# Designing a minibinder for NapD

The target is NapD, the chaperone of nitrate reductase NapAB, from Bacteroidota.

Target sequence: MHISQFAKTVFRVLSQIETIMPIKSYLAHPHEGLKEKLAQELATIPQCEVIPAKNENLLIVVTETESKEEEKELENALEKIQSMKLLAMVSGFNTSKQD

Starting binder sequence: PETVVEALDKLLRKLIALANDDNEDQEAIQEAIEDILIQVVKLLKENPDLSPDEEREVKKQIKRIQKIVLEFVVEAASEESQ

In silico complex, binder last:
């Protein structure tokens, strides 16, 4: 799949922000029909802010943590959410959630 | 002198203005977004020692910036797949 130069540049720059601040961005892909359920489940997590994409079956997730250890624990918890088909880190080197 | 919080607020306001601009060339909007992001990174790197109050506000600003920018990315990808 071709990723636009705009998207590549944005992801690269956001990855730089992740090295400076304890804030990470993700694209969360819900299973079909579960977009709202996934959004509600993510909203219960205090470190997460969630914005459903307007025209796509995906959610923008931004996290804030206090340490790298908390960040890793949060990532593990996110990957266990069953309504989520795939969690893609914006930094571009993501482990996908496999079925 | 301008604080990091004030400088980020200006960049965030520019980004919000781009989000509300229906009449601009999409390539021009995308280039402006890229430039804003580069300036955000530069500003953060130049101001590594934030007070607790500054850090709290900067984190809030950064989260808003990321949400808006990723909405642009998702929308742009959707239009290209049509």
């Amino acid at each position: 799949m071709h990723i636009s130069q705009f998207a590549k540049t944005v992801f690269r720059v956001l990855s730089q922000i992740e090295t400076i601040m304890p804030i990470k961005s993700y694209l969360a892909h819900p299973h079909e029909g579960l977009k709202e359920k996934l959004a509600q489940e993510l909203a219960t997590i205090p470190q997460c802010e969630v914005i459903p994409a307007k025209n796509e079956n995906l959610l923008i997730v931004v996290t804030e943590t206090e340490s790298k250890e908390e960040e890793k624990e949060l990532e593990n918890a996110l990957e266990k959410i069953q309504s989520m088909k795939l969690l893609a880190m914006v930094s571009g080197f993501n482990t996908s959630k496999q079925d | 002198p301008e604080t990091v919080v004030e400088a980020l607020d200006k960049l965030l306001r520019k980004l919000i203005a781009l989000a509300n601009d229906d009449n601009e060339d999409q390539e021009a909007i995308q280039e402006a977004i890229e430039d804003i992001l580069i300036q955000v990174v530069k500003l953060l790197k130049e101001n590594p020692d934030l007070s607790p109050d500054e850090e709290r506000e900067v984190k809030k600003q950064i989260k808003r910036i990321q949400k808006i920018v990723l909405e642009f990315v998702v929308e742009a990808a959707s239009e290209e797949s049509q």

Every structure and outcome here is a computed prediction, with no measurement behind it.

## 1. I33F

Is I33F good or bad for binding, with the starting design as the reference? Neither, by prediction, so the reference stays. On the binder's second helix, isoleucine and phenylalanine both rest against target F6, and the aromatic ring finds no additional partner.

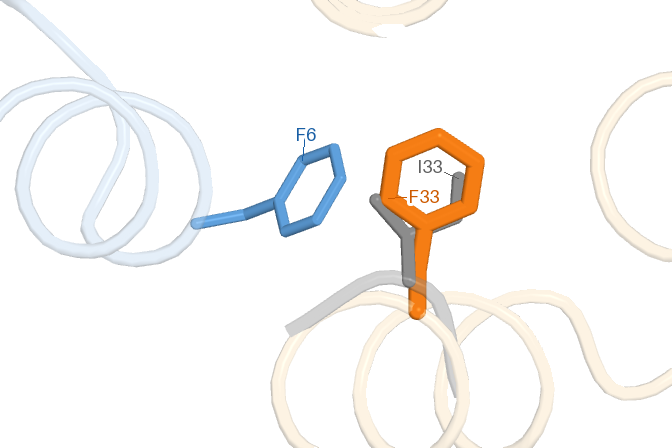
I33F beside target F6, with the old side chain in gray, the new one in orange and the target in blue. Only one of the repeated predictions is pictured each time, with dashes for its possible hydrogen bonds; a bond that most other predictions lack is treated as absent in the text.

## 2. Q66M

Which bin does Q66M belong in: stronger binder, weaker binder or no change? It is a predicted stronger binder and becomes the reference. Glutamine, on the binder's third helix, hydrogen-bonds to target S25. Methionine gives up that bond and settles against target I17, I23 and V62. A flexible, nonpolar side chain probably suits this hydrophobic patch better than an amide does.

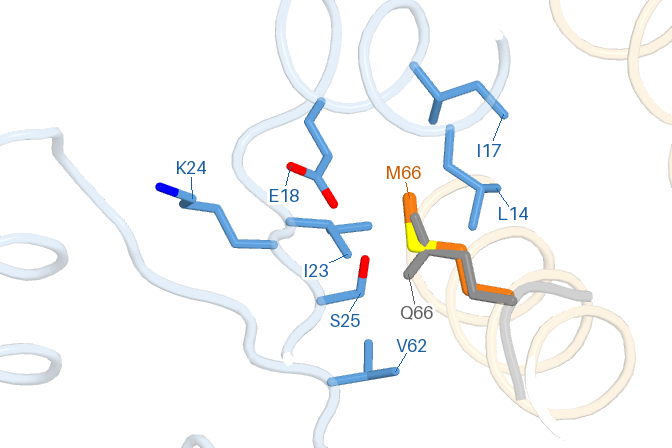
Q66M among target residues including I17, I23, S25 and V62.

## 3. M66W, E71I, V74M

How does binding shift, if at all, with M66W, E71I and V74M? Predicted binding shifts sharply downward. Binder W66 hydrogen-bonds to target S25 and reaches L14 and E18, but leaves I23 and V62. Binder I71 keeps the same partners, while M74 trades target E56 and I60 for L27. Tryptophan may be too bulky here, though no change is tested alone.

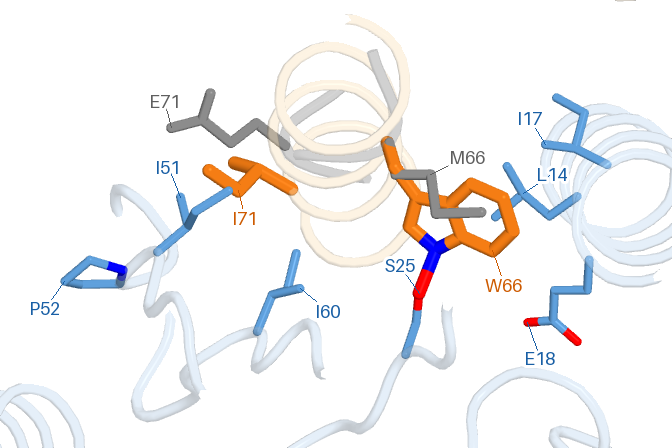
M66W and E71I, with target residues including L14, I17, S25, I51 and I60.

## 4. K59H, K63F, L70I

Is the variant with K59H, K63F and L70I a stronger binder than the reference? No, it is predicted to be much weaker. The binder's lysines form salt bridges, K59 with target E64 and K63 with target E49 and E64. These give way to a hydrogen bond from H59 to E64, and binder I70 loses target F11 and V90. Both lost charge pairing and poorer packing could contribute.

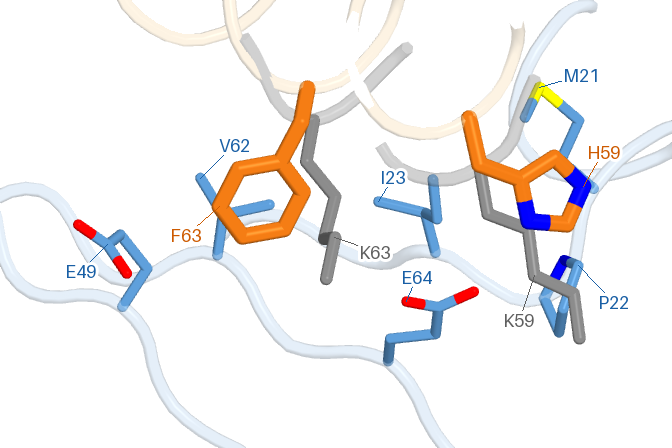
K63F and K59H near target M21, P22, I23, E49, V62 and E64.

## 5. L44I, K59E, L70V

Would L44I, K59E and L70V together be preferred for engaging the target? No, the reference is expected to bind far better. Binder E59 puts a negative charge beside target E64, probably turning attraction into repulsion. Hydrophobic contact shrinks too: binder I44 loses target I17, and the shorter V70 retains only target I60.

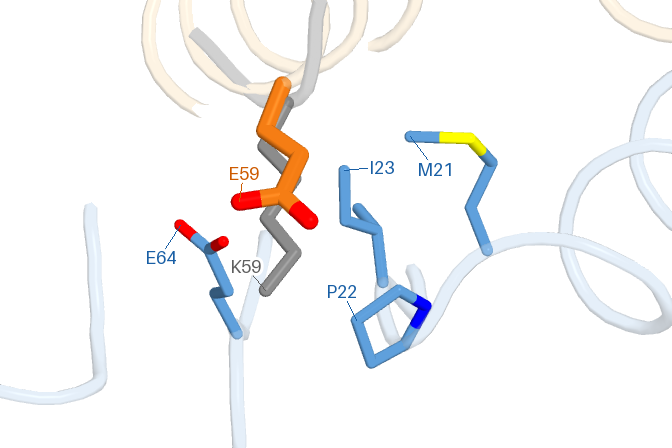
K59E beside target M21, P22, I23 and E64.

## 6. I33V

Is I33V good or bad for binding? Neither in the model, and the change is not kept. Valine still touches target F6, while binder K45 gains a hydrogen bond to target Q16 and binder M66 reaches target L14. With phenylalanine also neutral, position 33 appears to tolerate nonpolar side chains of different sizes.

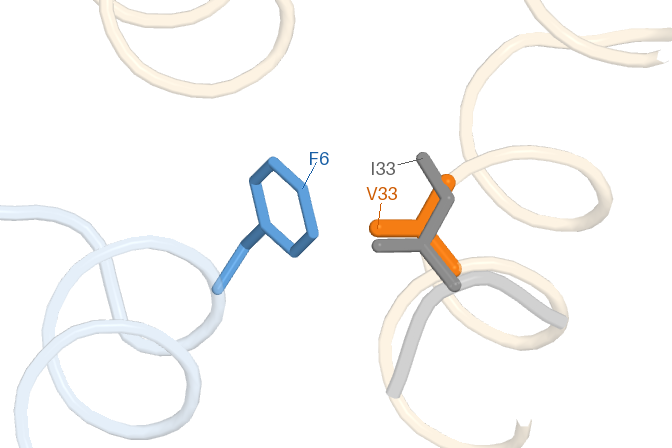
I33V next to target F6.

## 7. K45N, I62L, V74S

Where would you sort K45N, I62L and V74S: stronger, weaker or unchanged? The variant is computed to be much weaker. Binder V74 lies against target E56, L58 and I60, whereas serine only grazes A53. Binder N45 scarcely reaches target I20, and L62 moves from target I23 to I17 and M21. The smaller polar side chains plausibly leave hydrophobic surface uncovered.

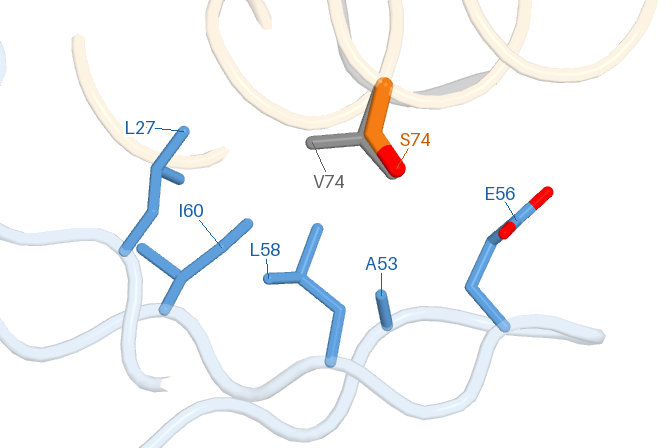
V74S with target L27, A53, E56, L58 and I60.

## 8. A77E

Can you tell how binding shifts with A77E? In the prediction it doesn't shift, so alanine stays. Binder A77 has no lasting target contact, while glutamate hydrogen-bonds to target S4, including its backbone, and touches A7. The new bonds may merely replace ones these groups would make with water.

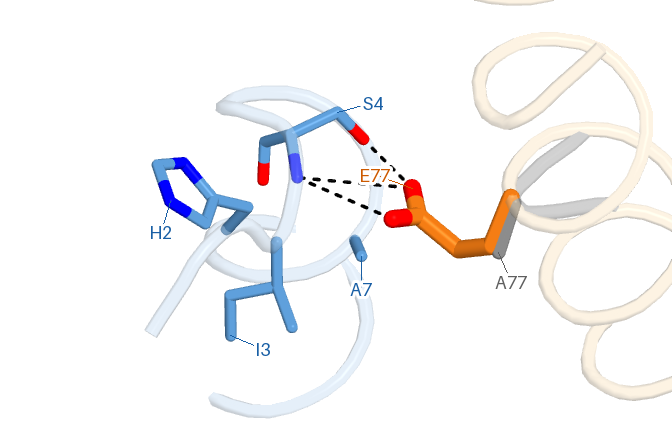
A77E near target H2, I3, S4 and A7.

## 9. I33R, V41I, A76K

Do I33R, V41I and A76K make a stronger binder than the reference? No, a far weaker one by prediction. Binder R33 still meets target F6, K76 loses alanine's faint contact with it, and I41 adds target V13. Elsewhere, binder L44, E71 and V74 lose target I17, I51 and E56, respectively. New positive charges near F6 may be unfavorable, but the contacts point to no clear cause.

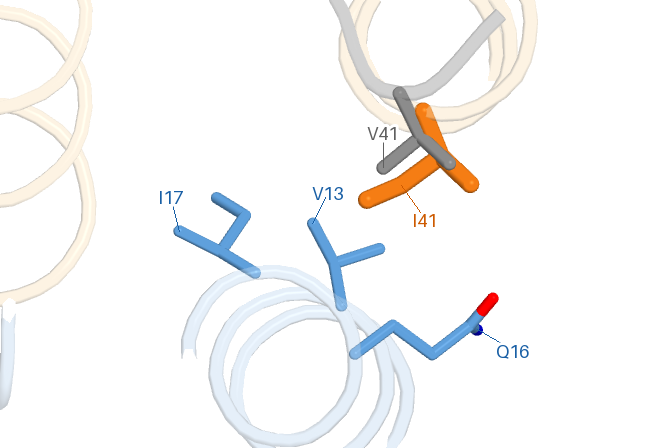
V41I beside target V13, Q16 and I17.

## 10. K59R

Would K59R be preferred over the reference? No, neither is predicted to bind better, and lysine stays. Arginine preserves the packing against target M21, P22 and I23 and the salt bridge with E64, adding another with target E66. Either long, positive side chain seems sufficient here.

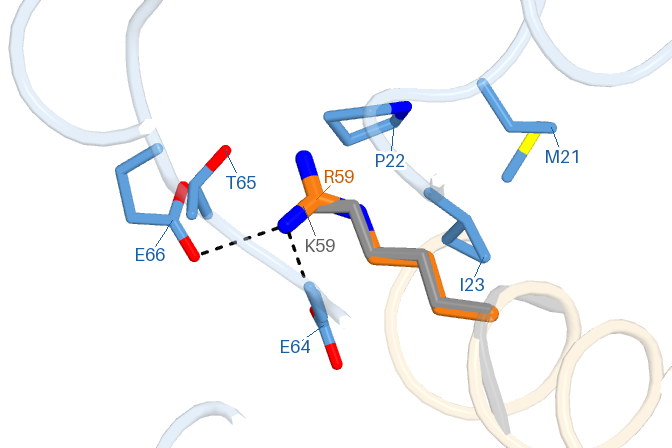
K59R with target M21, P22, I23, E64, T65 and E66.

## 11. E34A, V41I, M66Q

Are E34A, V41I and M66Q good or bad for binding? Bad, as modelled. Binder A34 only brushes target F6 and T9, while I41 again adds target V13. Binder Q66 regains its hydrogen bond to target S25 but loses I17 and I23. Undoing the earlier methionine gain likely contributes, although the other changes may share the cost.

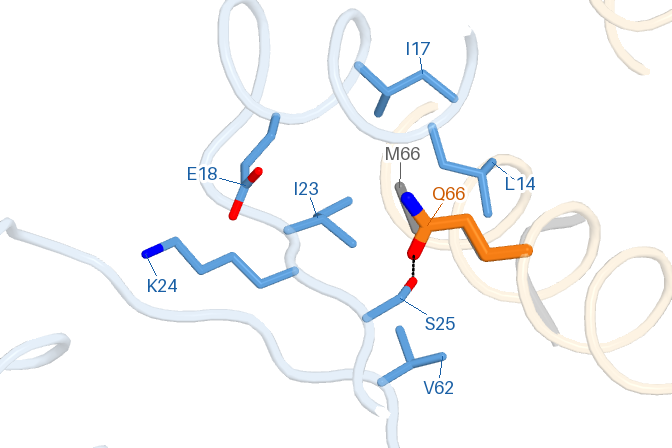
M66Q among target residues including L14, I17, I23, S25 and V62.

## 12. L44F, K67N, V73I

Which bin fits L44F, K67N and V73I: stronger, weaker or no change? The prediction is weaker, by a wide margin. Binder N67 keeps target I51 and V62 but loses the salt bridge with E49. Binder F44 loses target M21, and I73 loses target F6 and A7. Both enlarged side chains reach less of the target, suggesting a poorer fit, but the effects cannot be separated.

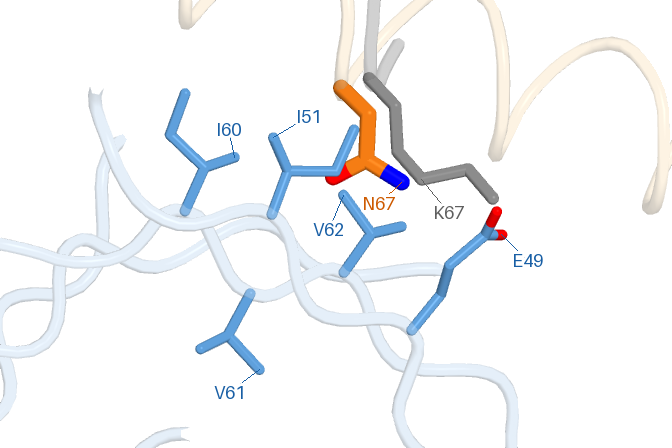
K67N near target E49, I51, I60, V61 and V62.

## 13. D25P, K67L, A76V

How does binding shift, if at all, with D25P, K67L and A76V? Predicted binding shifts upward, and these changes join Q66M in the new reference. Binder L67 still lies against target E49, I51 and V62, without the salt bridge, and leucine may suit this partly hydrophobic surface. Neither binder P25, in a loop, nor V76 contacts the target consistently, though either could affect the binder's shape. The gain belongs to the combination.

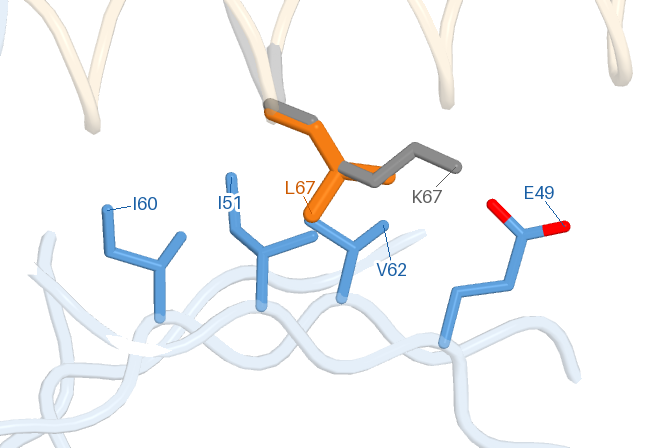
K67L beside target E49, I51, I60 and V62.

## 14. L67F, L70F, E75Y

Is the variant with L67F, L70F and E75Y stronger than the new reference? No, its computed binding is much weaker. Binder F67 adds target V50 and I60, F70 adds target S25 and L27, and Y75 finds no stable partner. Meanwhile, binder E71 loses target I51, and binder S78 loses its hydrogen bond to target E56. The rings may crowd the interface.

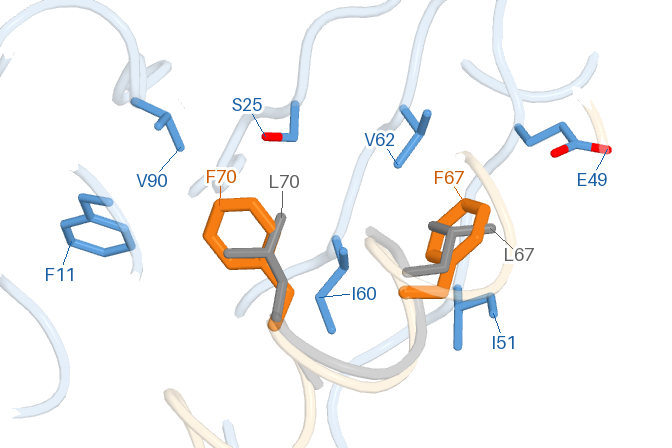
L70F and L67F with target F11, S25, E49, I51, I60, V62 and V90.

## 15. L70F

Would L70F alone be preferred for engaging the target? No, the reference is predicted to bind far better. Leucine nestles among target F11, L14, I60 and V90. Phenylalanine leaves L14 and extends to target S25, Y26 and L27, while binder M66 loses target I17 and V62 and binder L37 loses target L14. This isolated change suggests that a ring here disrupts its neighbors' packing.

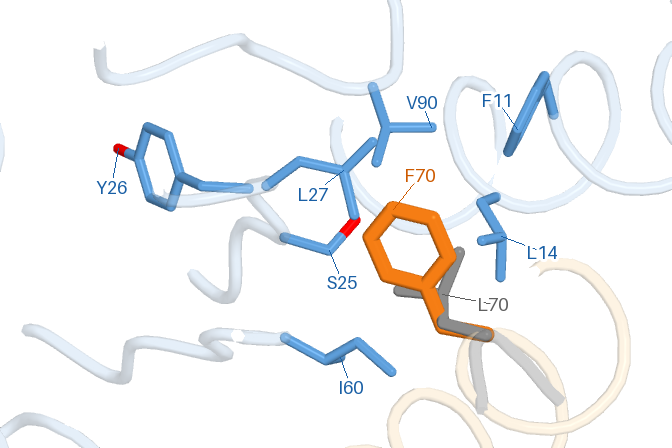
L70F among target F11, L14, S25, Y26, L27, I60 and V90.

## 16. Q30H, I62V, V73F

Are Q30H, I62V and V73F good or bad for binding? Bad, according to the prediction. Binder H30 keeps target F6 and V62 adds target M21, but binder F73 loses F6. Binder M66 again parts from target I17 and V62. Extra bulk at position 73 might displace the helix, although this variant does not isolate that effect.

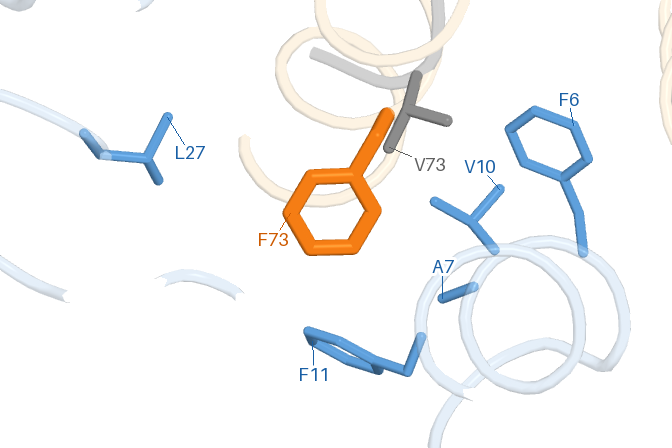
V73F with target F6, A7, V10, F11 and L27.

## 17. K45L, V69A, L70P

How would you sort K45L, V69A and L70P: stronger, weaker or unchanged? Weaker is the expected result. Binder L45 keeps target I20, but A69 only skims target V10 and L14, and P70 loses target F11 and L14. Proline also lacks the backbone NH needed for helical hydrogen bonding, so distortion may add to the lost packing.

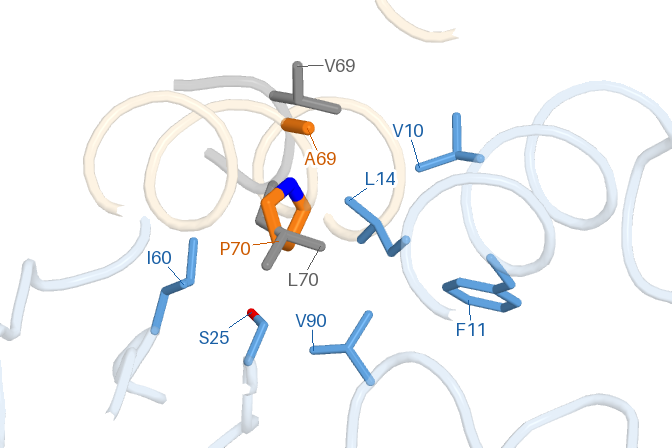
L70P and V69A near target V10, F11, L14, S25, I60 and V90.

## 18. E34D, L70Q, E71F

Which way does binding shift, if any, with E34D, L70Q and E71F? Modelled binding shifts downward. Binder D34 keeps target F6 and T9, and F71 adds target A53 and K54. Binder Q70 loses target F11 and V90, and its polar amide is probably a poor match for this hydrophobic pocket.

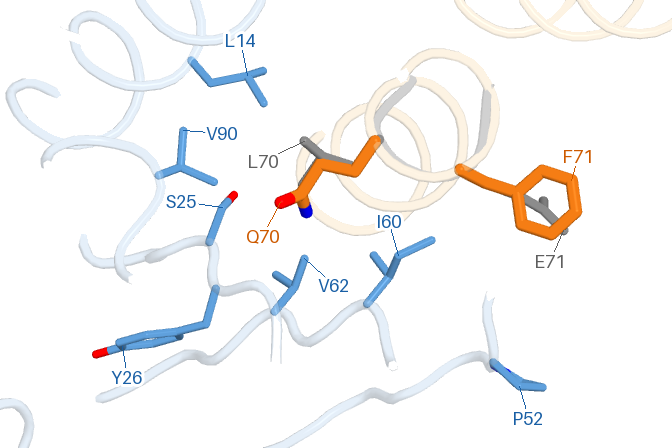
L70Q and E71F with target L14, S25, Y26, P52, I60, V62 and V90.

## What NapD wants from a binder

The best design carries D25P, Q66M, K67L and A76V. It is predicted to bind better than the start, with a confidently modelled interface.

Final sequence: PETVVEALDKLLRKLIALANDDNEPQEAIQEAIEDILIQVVKLLKENPDLSPDEEREVKKQIKRIMLIVLEFVVEVASEESQ

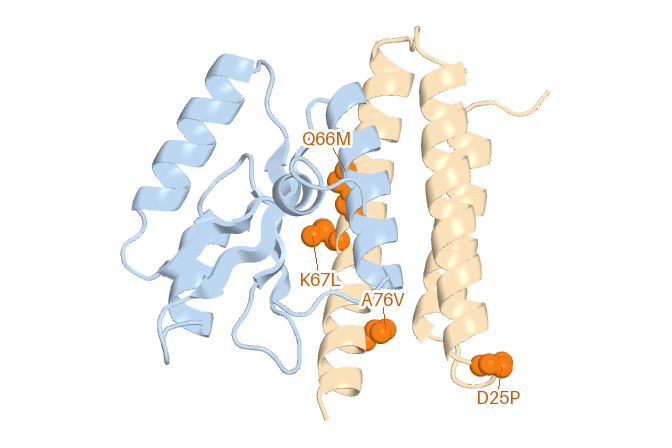
The final complex, with the target pale blue, the binder pale orange and side chains that differ from the start as orange spheres.

The predictions favor a largely aliphatic face on the binder's second and third helices. The clearest preferences are methionine at 66, against target I17, I23 and V62, and leucine at 70, among target F11, L14, I60 and V90. Every variant replacing L70 fares worse, though only phenylalanine is tested alone. Binder L37, V41, L44, V69 and V73 line the target's helix, while L67 and V74 meet its strand and loop surface.

Around this core, the predictions favor lysine or arginine at binder position 59, facing target E64, and, less certainly, keeping binder K63. Position 67 can do without its salt bridge, and position 33 accepts valine, isoleucine or phenylalanine. Added polar contacts from E77 or R59 bring no predicted gain. The firmest thing to avoid is phenylalanine at 70. Combined changes also caution against tryptophan at 66, extra bulk at 73, a negative charge at 59, and small or polar replacements in the hydrophobic core.